# Editing a minibinder against recombination protein NinB

Our target was recombination protein NinB.

Target sequence: MAGLSLSRVFVLRGDDGAQALYAFLRGNWRQLADAGKPLAITVSEHRAKRSTDQNKRYWAILNEIADTAWLNGKRYSAEAWAEHFKRQFIGTEELPDGSSVGISTTTLNVEEFGAYMTRIEVYAATTLGVELSTV

Starting minibinder: SDEGLSPEEIKERRKRWLSPKTTRLGKEILRFIRKYRRKMRKIIKKHGPDSPEARELRRKFRRKLRRMVRKYKRAMQ

Modelled complex:
Amino acid sequence: MAGLSLSRVFVLRGDDGAQALYAFLRGNWRQLADAGKPLAITVSEHRAKRSTDQNKRYWAILNEIADTAWLNGKRYSAEAWAEHFKRQFIGTEELPDGSSVGISTTTLNVEEFGAYMTRIEVYAATTLGVELSTV
Amino acid sequence: SDEGLSPEEIKERRKRWLSPKTTRLGKEILRFIRKYRRKMRKIIKKHGPDSPEARELRRKFRRKLRRMVRKYKRAMQ
Repeated sequence: MAGLSLSRVFVLRGDDGAQALYAFLRGNWRQLADAGKPLAITVSEHRAKRSTDQNKRYWAILNEIADTAWLNGKRYSAEAWAEHFKRQFIGTEELPDGSSVGISTTTLNVEEFGAYMTRIEVYAATTLGVELSTV
Repeated sequence: SDEGLSPEEIKERRKRWLSPKTTRLGKEILRFIRKYRRKMRKIIKKHGPDSPEARELRRKFRRKLRRMVRKYKRAMQ
């Protein structure tokens, strides 16, 4: 079993990022190696992850749908809509008891998450009759 | 639904549904709806919500929206 529970990411955009990396290494590498827990370093091009802004927009869309859309004579929570859309537009995965759950949005990259939100907005506008505001 | 689909079939369906082409068509629908909303607000302010101008714009909007939605649904098949 890998005992990895801590992962640090340094983005080297400029001198302050580089200095933070140097300081972390100087302060920690020898102590960790002596304790039998040497650091391993992975270097890769930094690529954008989903931003806080995308996630804020996602939940804003879901909340507006939850507040305004009626289906089956009732309204549902934003969390219920999230599960519905994940199942419908991403997919499902099986749980140990044989039931299913919507595949997490964290499996989507930035482009796919944007496409997923667009799919929800179209669904809201065309199927639910909800014209989302400027969220 | 993904009922009866293999993991690979689910991934392939996802690629179609979230593809750049399908996403572009969806964004076109959303832009069209936003443009309609702006035009309709102006028409209602000037002529009223039950005016012949509002009714005609509403009719044209529904017709074109139906065509765009059909194209969008075909891209997902």

Every structure here, and every verdict on whether an edit strengthened, weakened or preserved binding, was computed rather than measured.

## 1. L30V and M76Q

We began with the starting design as our reference, the best design so far. This candidate changed binder L30, in helix 2, which rested against target E121 and V122, and binder M76, in helix 3, which lay against target R119.

The prediction for L30V with M76Q: essentially no change in binding, so neither edit was kept. Valine reached the same neighbors as leucine, and glutamine made a hydrogen bond to target R119. Both sites apparently had some latitude.

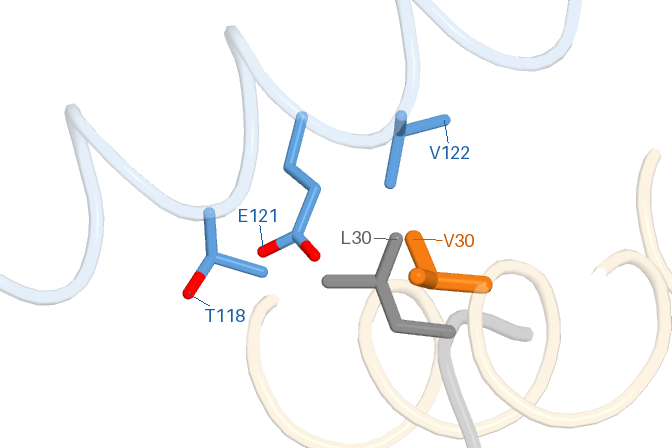
L30V near target T118, E121 and V122, with the old side chain in gray, the new one in orange and target residues in blue. These views use one predicted model apiece and draw its polar contacts as dashes; a bond that most other predictions lack is treated as absent in the text.

## 2. R14E and T23K

Next came binder R14, which leaned from helix 1 onto target L108, and binder T23, which sat in helix 2 against target A115 and T118.

Predicted binding under R14E with T23K was severely impaired. The binder could not be placed reliably, so we had no new contacts to read. The charge reversal at 14 or the long, charged lysine at 23 could have been responsible, alone or together.

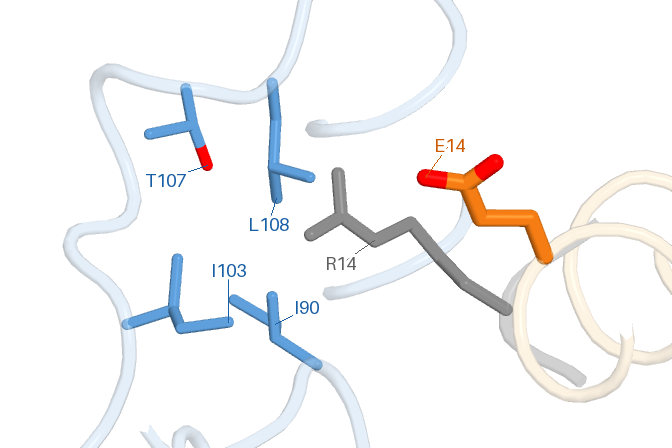
R14E, laid onto the earlier design's pose, near target I90, I103, T107 and L108.

## 3. I10L

Binder I10, in helix 1, only grazed target I90.

At a glance, I10L seemed neutral for predicted binding, and the reference stood. Leucine made no consistent target contact, while binder L18 picked up target E112. Trading hydrophobic isomers at the edge of the interface probably changed too little to matter.

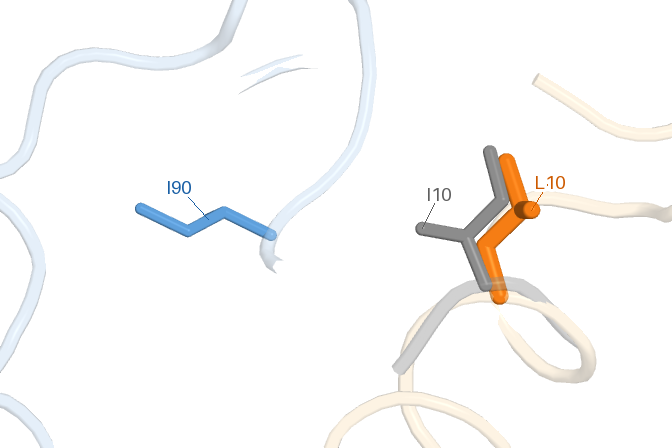
I10L beside target I90.

## 4. L30E

Here we returned to binder L30, the leucine against target E121 and V122.

L30E came out as a far worse predicted binder, with no dependable arrangement on the target. The likely explanation was that glutamate put a negative charge beside target E121 while depriving V122 of a hydrophobic partner.

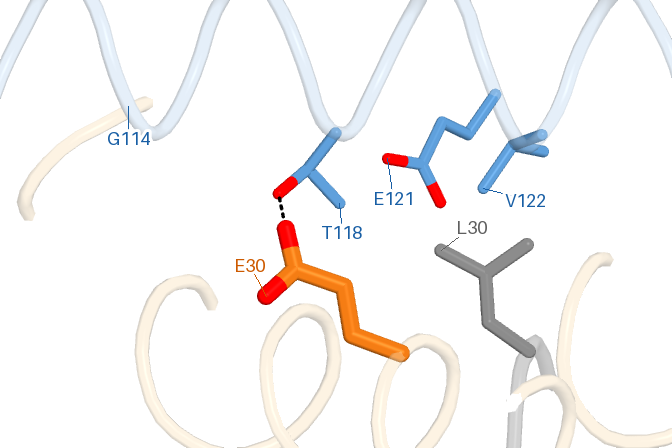
L30E with target G114, T118, E121 and V122.

## 5. V69K

Over in helix 3, binder V69 sat against target T126.

Modelled binding under V69K was greatly improved, and this candidate became the reference. Yet the lysine only brushed T126, so the contacts did not explain the gain. Perhaps a flexible side chain with a charged tip suited this spot better than valine did.

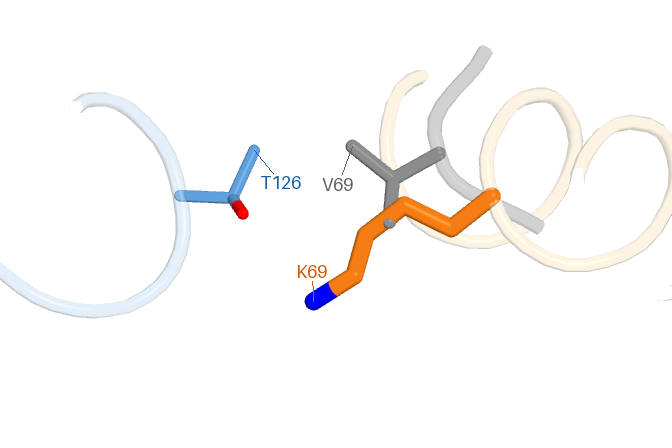
V69K beside target T126.

## 6. T22V

With K69 now in place, we came to binder T22, a helix 2 residue with no regular partner on the target.

In the prediction, T22V appeared to leave binding where it was, and it was not adopted. Valine just reached target R119. Replacing a hydroxyl with a methyl group presumably meant little where contact was so light.

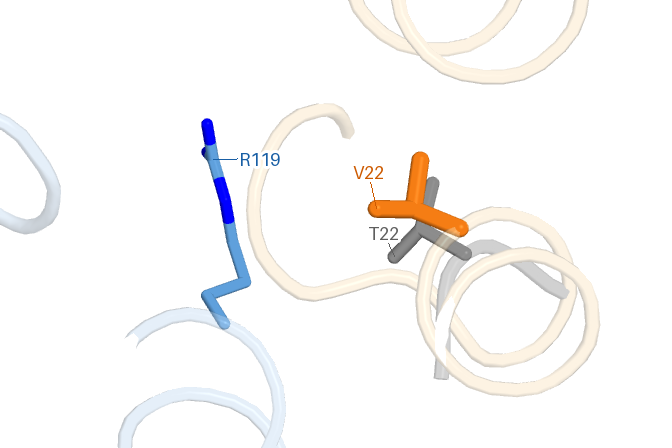
T22V beside target R119.

## 7. I10T

In this reference, binder I10 made glancing contact with target I90, T92 and I103.

The computed verdict on I10T: a worse binder. Threonine skimmed target I90, G91 and I103, and binder Y72 gained contact with target R119. Since leucine had been tolerated, a reasonable inference was that even this loose approach to the target's isoleucines favored a larger, nonpolar side chain.

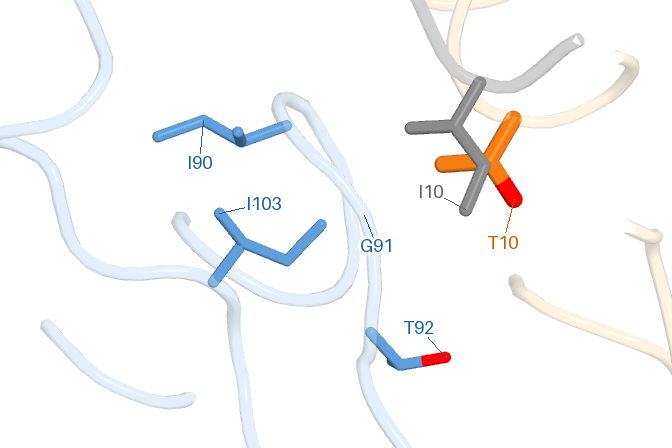
I10T among target I90, G91, T92 and I103.

## 8. L65R

Binder L65, in helix 3, lay just within reach of target T126.

Binding under L65R was predicted to be impaired. Arginine made only faint contact with target A125 and T126, which told us little. The leucine may have helped hold the binder's own helices together, a job poorly suited to a long, charged side chain.

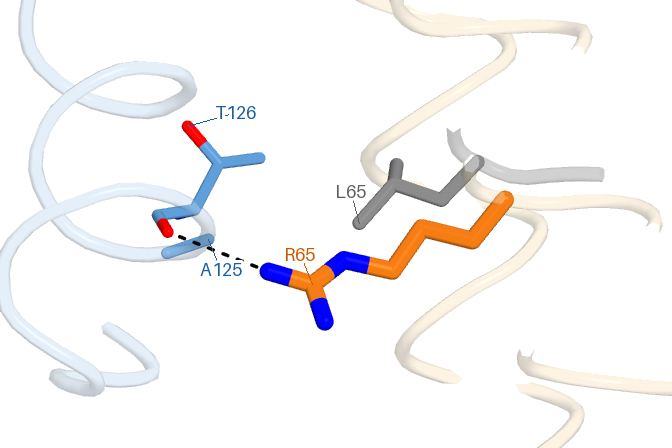
L65R near target A125 and T126.

## 9. W17A and M76Q

This candidate removed the large ring of binder W17, which rested on target F89 from helix 1, and again replaced binder M76 beside target R119.

W17A with M76Q looked neutral for computed binding, so the reference was unchanged. Alanine now lay against target R119, and glutamine hydrogen-bonded to that arginine as before. Because M76Q had also appeared in an earlier neutral pair, the tryptophan seemed dispensable, although compensation between the edits remained possible.

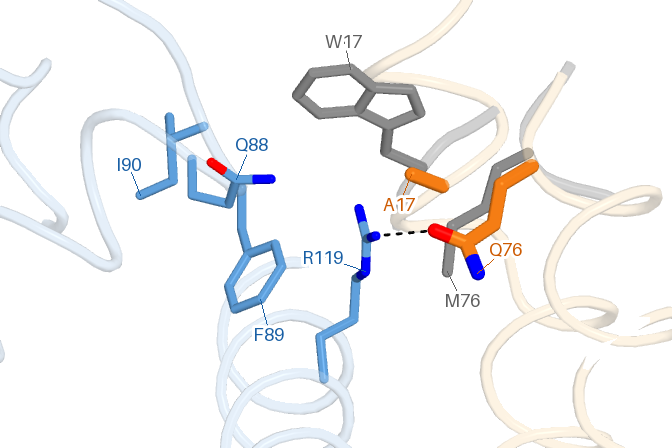
W17A and M76Q with target Q88, F89, I90 and R119.

## 10. R34V

Binder R34, in helix 2, had only a slight contact with target E131.

R34V gave a better predicted binder and joined V69K in the reference. Valine lightly touched target V135, while another binder arginine, R41, formed a salt bridge with target E131. Removing one of several nearby positive charges may have let this part of the helix settle more favorably, though we could not assign the gain to that bridge.

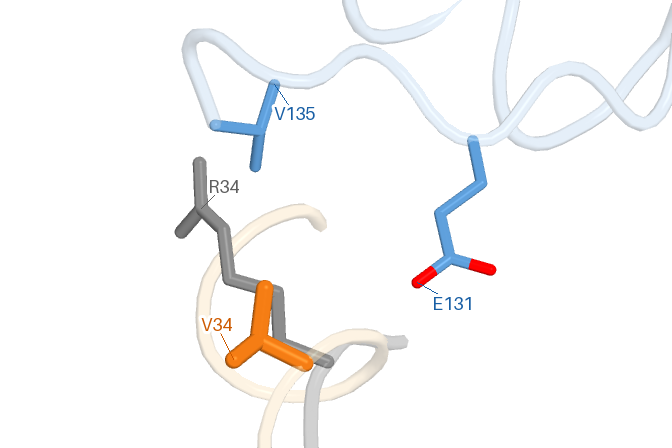
R34V near target E131 and V135.

## 11. L18N

Back in helix 1, binder L18 nestled among target L108, E112, A115 and Y116.

Expected binding under L18N was preserved, and the reference kept its leucine. Asparagine stayed against target E112 and hydrogen-bonded to target R119. Binder W17 also engaged R119, partly through a backbone hydrogen bond, and binder T23 met target T118. Meanwhile, binder R14 let go of target T107 and L108, and the bridge from binder R41 disappeared. The new contacts plausibly offset the lost ones.

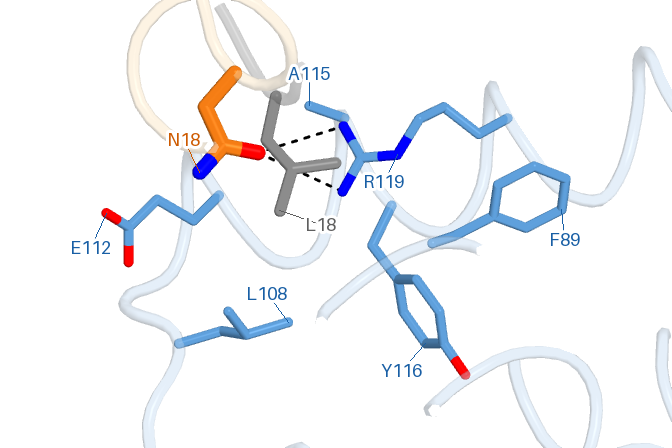
L18N among target L108, E112, A115, Y116 and R119.

## 12. R14F

In the reference, binder R14 hydrogen-bonded to target T107, lay along L108 and E112, and formed a salt bridge with E112.

R14F seemed to hurt predicted binding badly. The ring rested on target I90 and L108 but made neither polar interaction. Binder L18 lost target L108 and E112, and binder R41 lost its bridge, although binder W17, T23 and Y72 gained contacts. Arginine's pairing of a flexible stem with a positive tip probably suited this mixed surface better than a rigid ring.

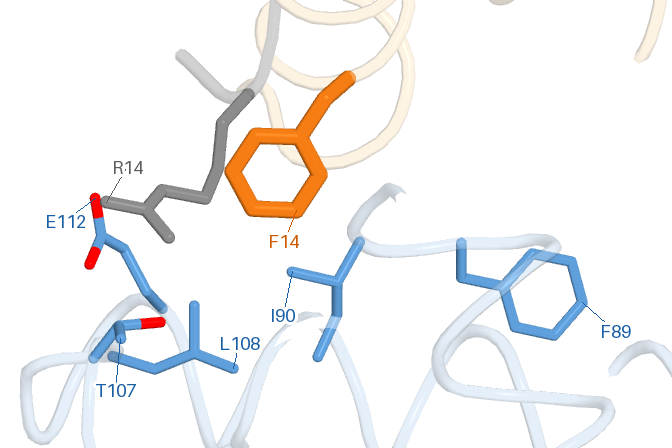
R14F with target I90, T107, L108 and E112.

## 13. D2N

Binder D2, in the N-terminal loop, lay against target G91 and T92 and hydrogen-bonded to both the backbone and side chain of T92, a strand residue.

For D2N, the prediction was a worse binder. Asparagine stayed by target G91 but gave up T92, bonding to the backbone of target R87 instead, and binder L18 lost target L108. Both of aspartate's side-chain oxygens can accept hydrogen bonds, so it likely matched the donors on T92 better than an amide could.

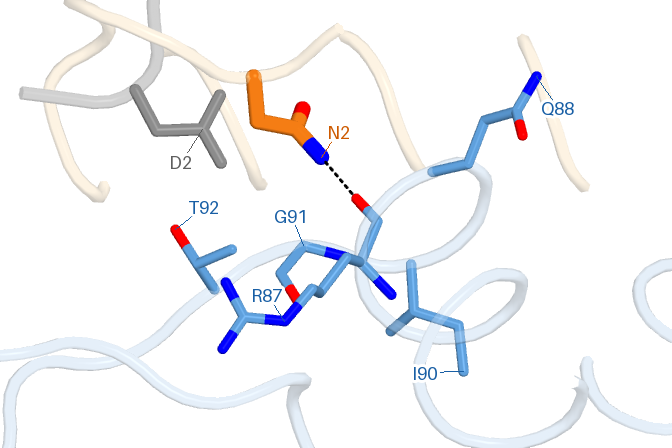
D2N, with the old binder laid onto the new pose, near target R87, G91 and T92.

## 14. L18I and S19F

These edits fell on neighbors. Binder L18 touched target L108, E112, A115 and Y116, while binder S19, in the following loop, just met target A115.

Computed binding under L18I with S19F was heavily impaired. Isoleucine retained only E112 and A115, and phenylalanine grazed target R119. The binder shifted, its T22 gaining a hydrogen bond to R119 and its D2 losing hold of target G91 and T92. Either the altered branching at 18 or the bulk at 19 might have displaced it.

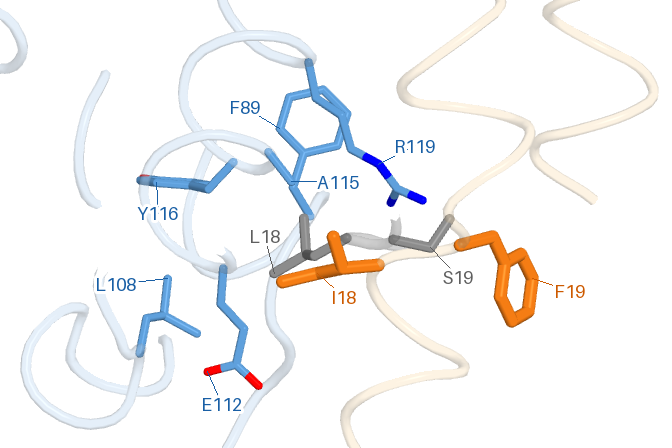
L18I and S19F near target L108, E112, A115, Y116 and R119.

## 15. L30K and M76Y

Binder L30 now sat against target E121, V122 and V135, and binder M76 still lay on target R119.

In the modelling, L30K with M76Y appeared to damage binding greatly. Tyrosine kept the R119 contact, but lysine moved onto target T118, close to the positive charge of target R57. The binder changed position, its D2 losing the hydrogen bonds to target T92 and its W17 taking over target L108 from binder L18. Given L30E, charge at position 30 was the likelier culprit, though M76Y was never tested alone.

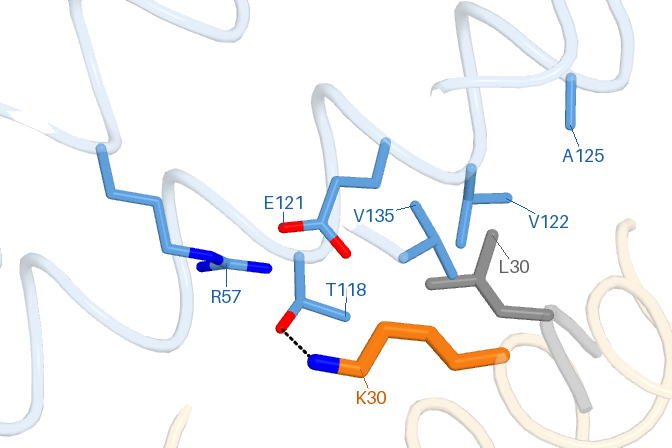
L30K with target R57, T118, E121, V122 and V135.

## 16. R37N

Further along helix 2, binder R37 lay against target E131 and formed a salt bridge with it.

R37N brought no real change in predicted binding and was not carried forward. Asparagine kept the contact without the charge pairing. That bridge was apparently expendable, perhaps because binder R41 still paired with the same glutamate.

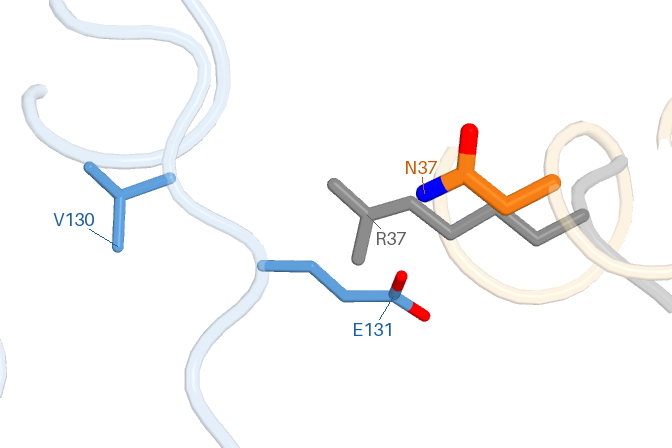
R37N beside target V130 and E131.

## 17. L65F

We then revisited binder L65, which in this reference sat squarely against target T126.

Under L65F, modelled binding was sharply impaired. Phenylalanine still met T126, but distant contacts rearranged: binder D2 lost target G91, and binder L18 lost target L108 and E112, while binder R14, W17 and T23 found new neighbors. Together with L65R, this suggested that larger side chains here disturbed the way the binder's helices fitted together.

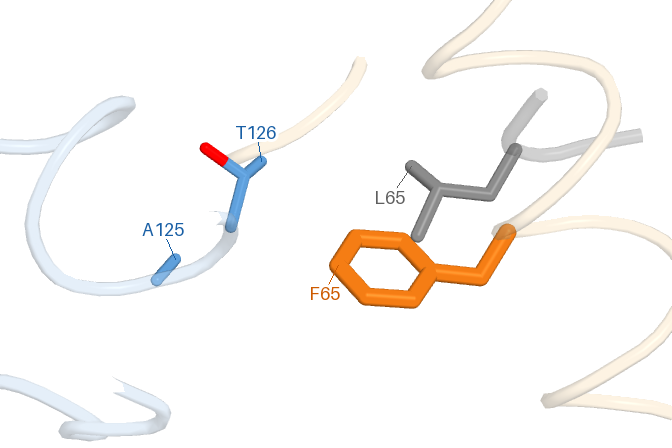
L65F near target A125 and T126.

## 18. R14L and R37L

Here two binder arginines became leucines. R14 had engaged target T107, L108 and E112, and R37 had been bridged to target E131.

R14L with R37L looked very harmful to predicted binding. Binder L14 scarcely reached L108, and binder L37 touched E131 without a bridge. Binder D2 and L18 also lost contacts, while binder T23 and Y72 gained some. Since R37N had been tolerated and R14F had not, suspicion fell mainly on position 14, though the pair could not settle it.

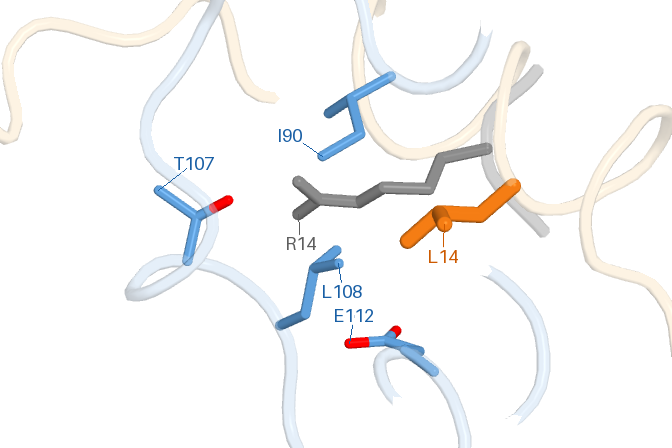
R14L with target I90, T107, L108 and E112.

## 19. W17Q and Y72E

This candidate replaced two aromatic residues: binder W17, against target F89, and binder Y72, in helix 3, against target V122.

The prediction for W17Q with Y72E: a better binder, and our new reference. Glutamine stayed on F89 and added a hydrogen bond to the backbone of target Q88, while glutamate formed a salt bridge with target R119. The backbone of binder T22 also bonded to R119, binder R14 met target I90, and binder T23 met target T118. Binder L18 lost target L108 and E112, and binder R41 lost its bridge. Better polar pairing plausibly explained the gain, but neither edit could take the credit alone.

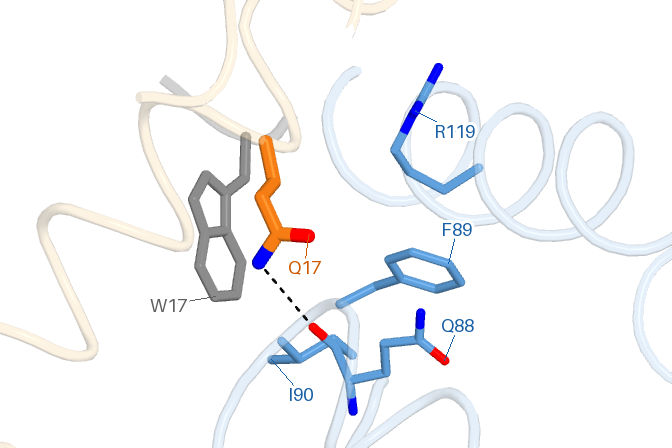
W17Q near target Q88, F89, I90 and R119.

## What the predictions favored

That candidate was the overall best. It carried W17Q, R34V, V69K and Y72E, had a confidently modelled interface, and was predicted to bind far better than the starting design.

Final sequence: SDEGLSPEEIKERRKRQLSPKTTRLGKEILRFIVKYRRKMRKIIKKHGPDSPEARELRRKFRRKLRRMKRKEKRAMQ

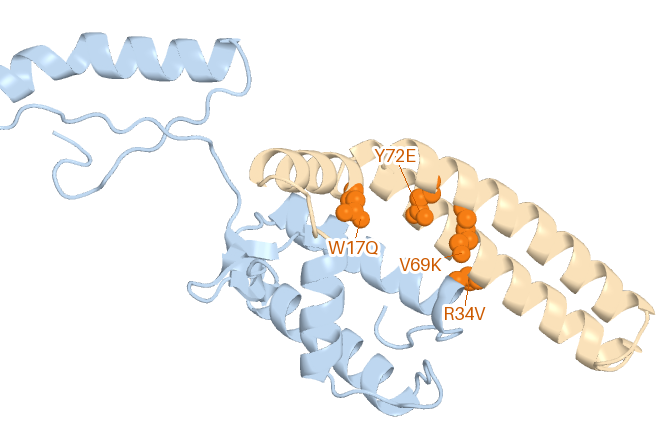
The whole final complex, with the target in pale blue, the binder in pale orange and side chains that differ from the start as orange spheres.

So what did NinB want from a binder? The predictions favored moderately sized aliphatic side chains facing the target's helical stretch from E121 to T126: leucine, or possibly valine, at binder position 30, and leucine at 65. Toward the binder's N terminus, they favored aspartate at 2 for hydrogen bonding to target T92, isoleucine or leucine at 10, and arginine at 14, even though that arginine's partners varied between models.

They also favored lysine at binder position 69, the largest gain and one the contacts left unexplained, and valine at 34. Glutamine at 17 and glutamate at 72 were favored as a pair, offering polar partners to the target's Q88 backbone and R119. Binder positions 18, 22, 37 and 76 each tolerated a substitution without a predicted benefit.

Finally, the predictions argued against charge at binder position 30, larger residues at 65, threonine at 10, asparagine at 2, replacing the arginine at 14, and combining isoleucine at 18 with phenylalanine at 19.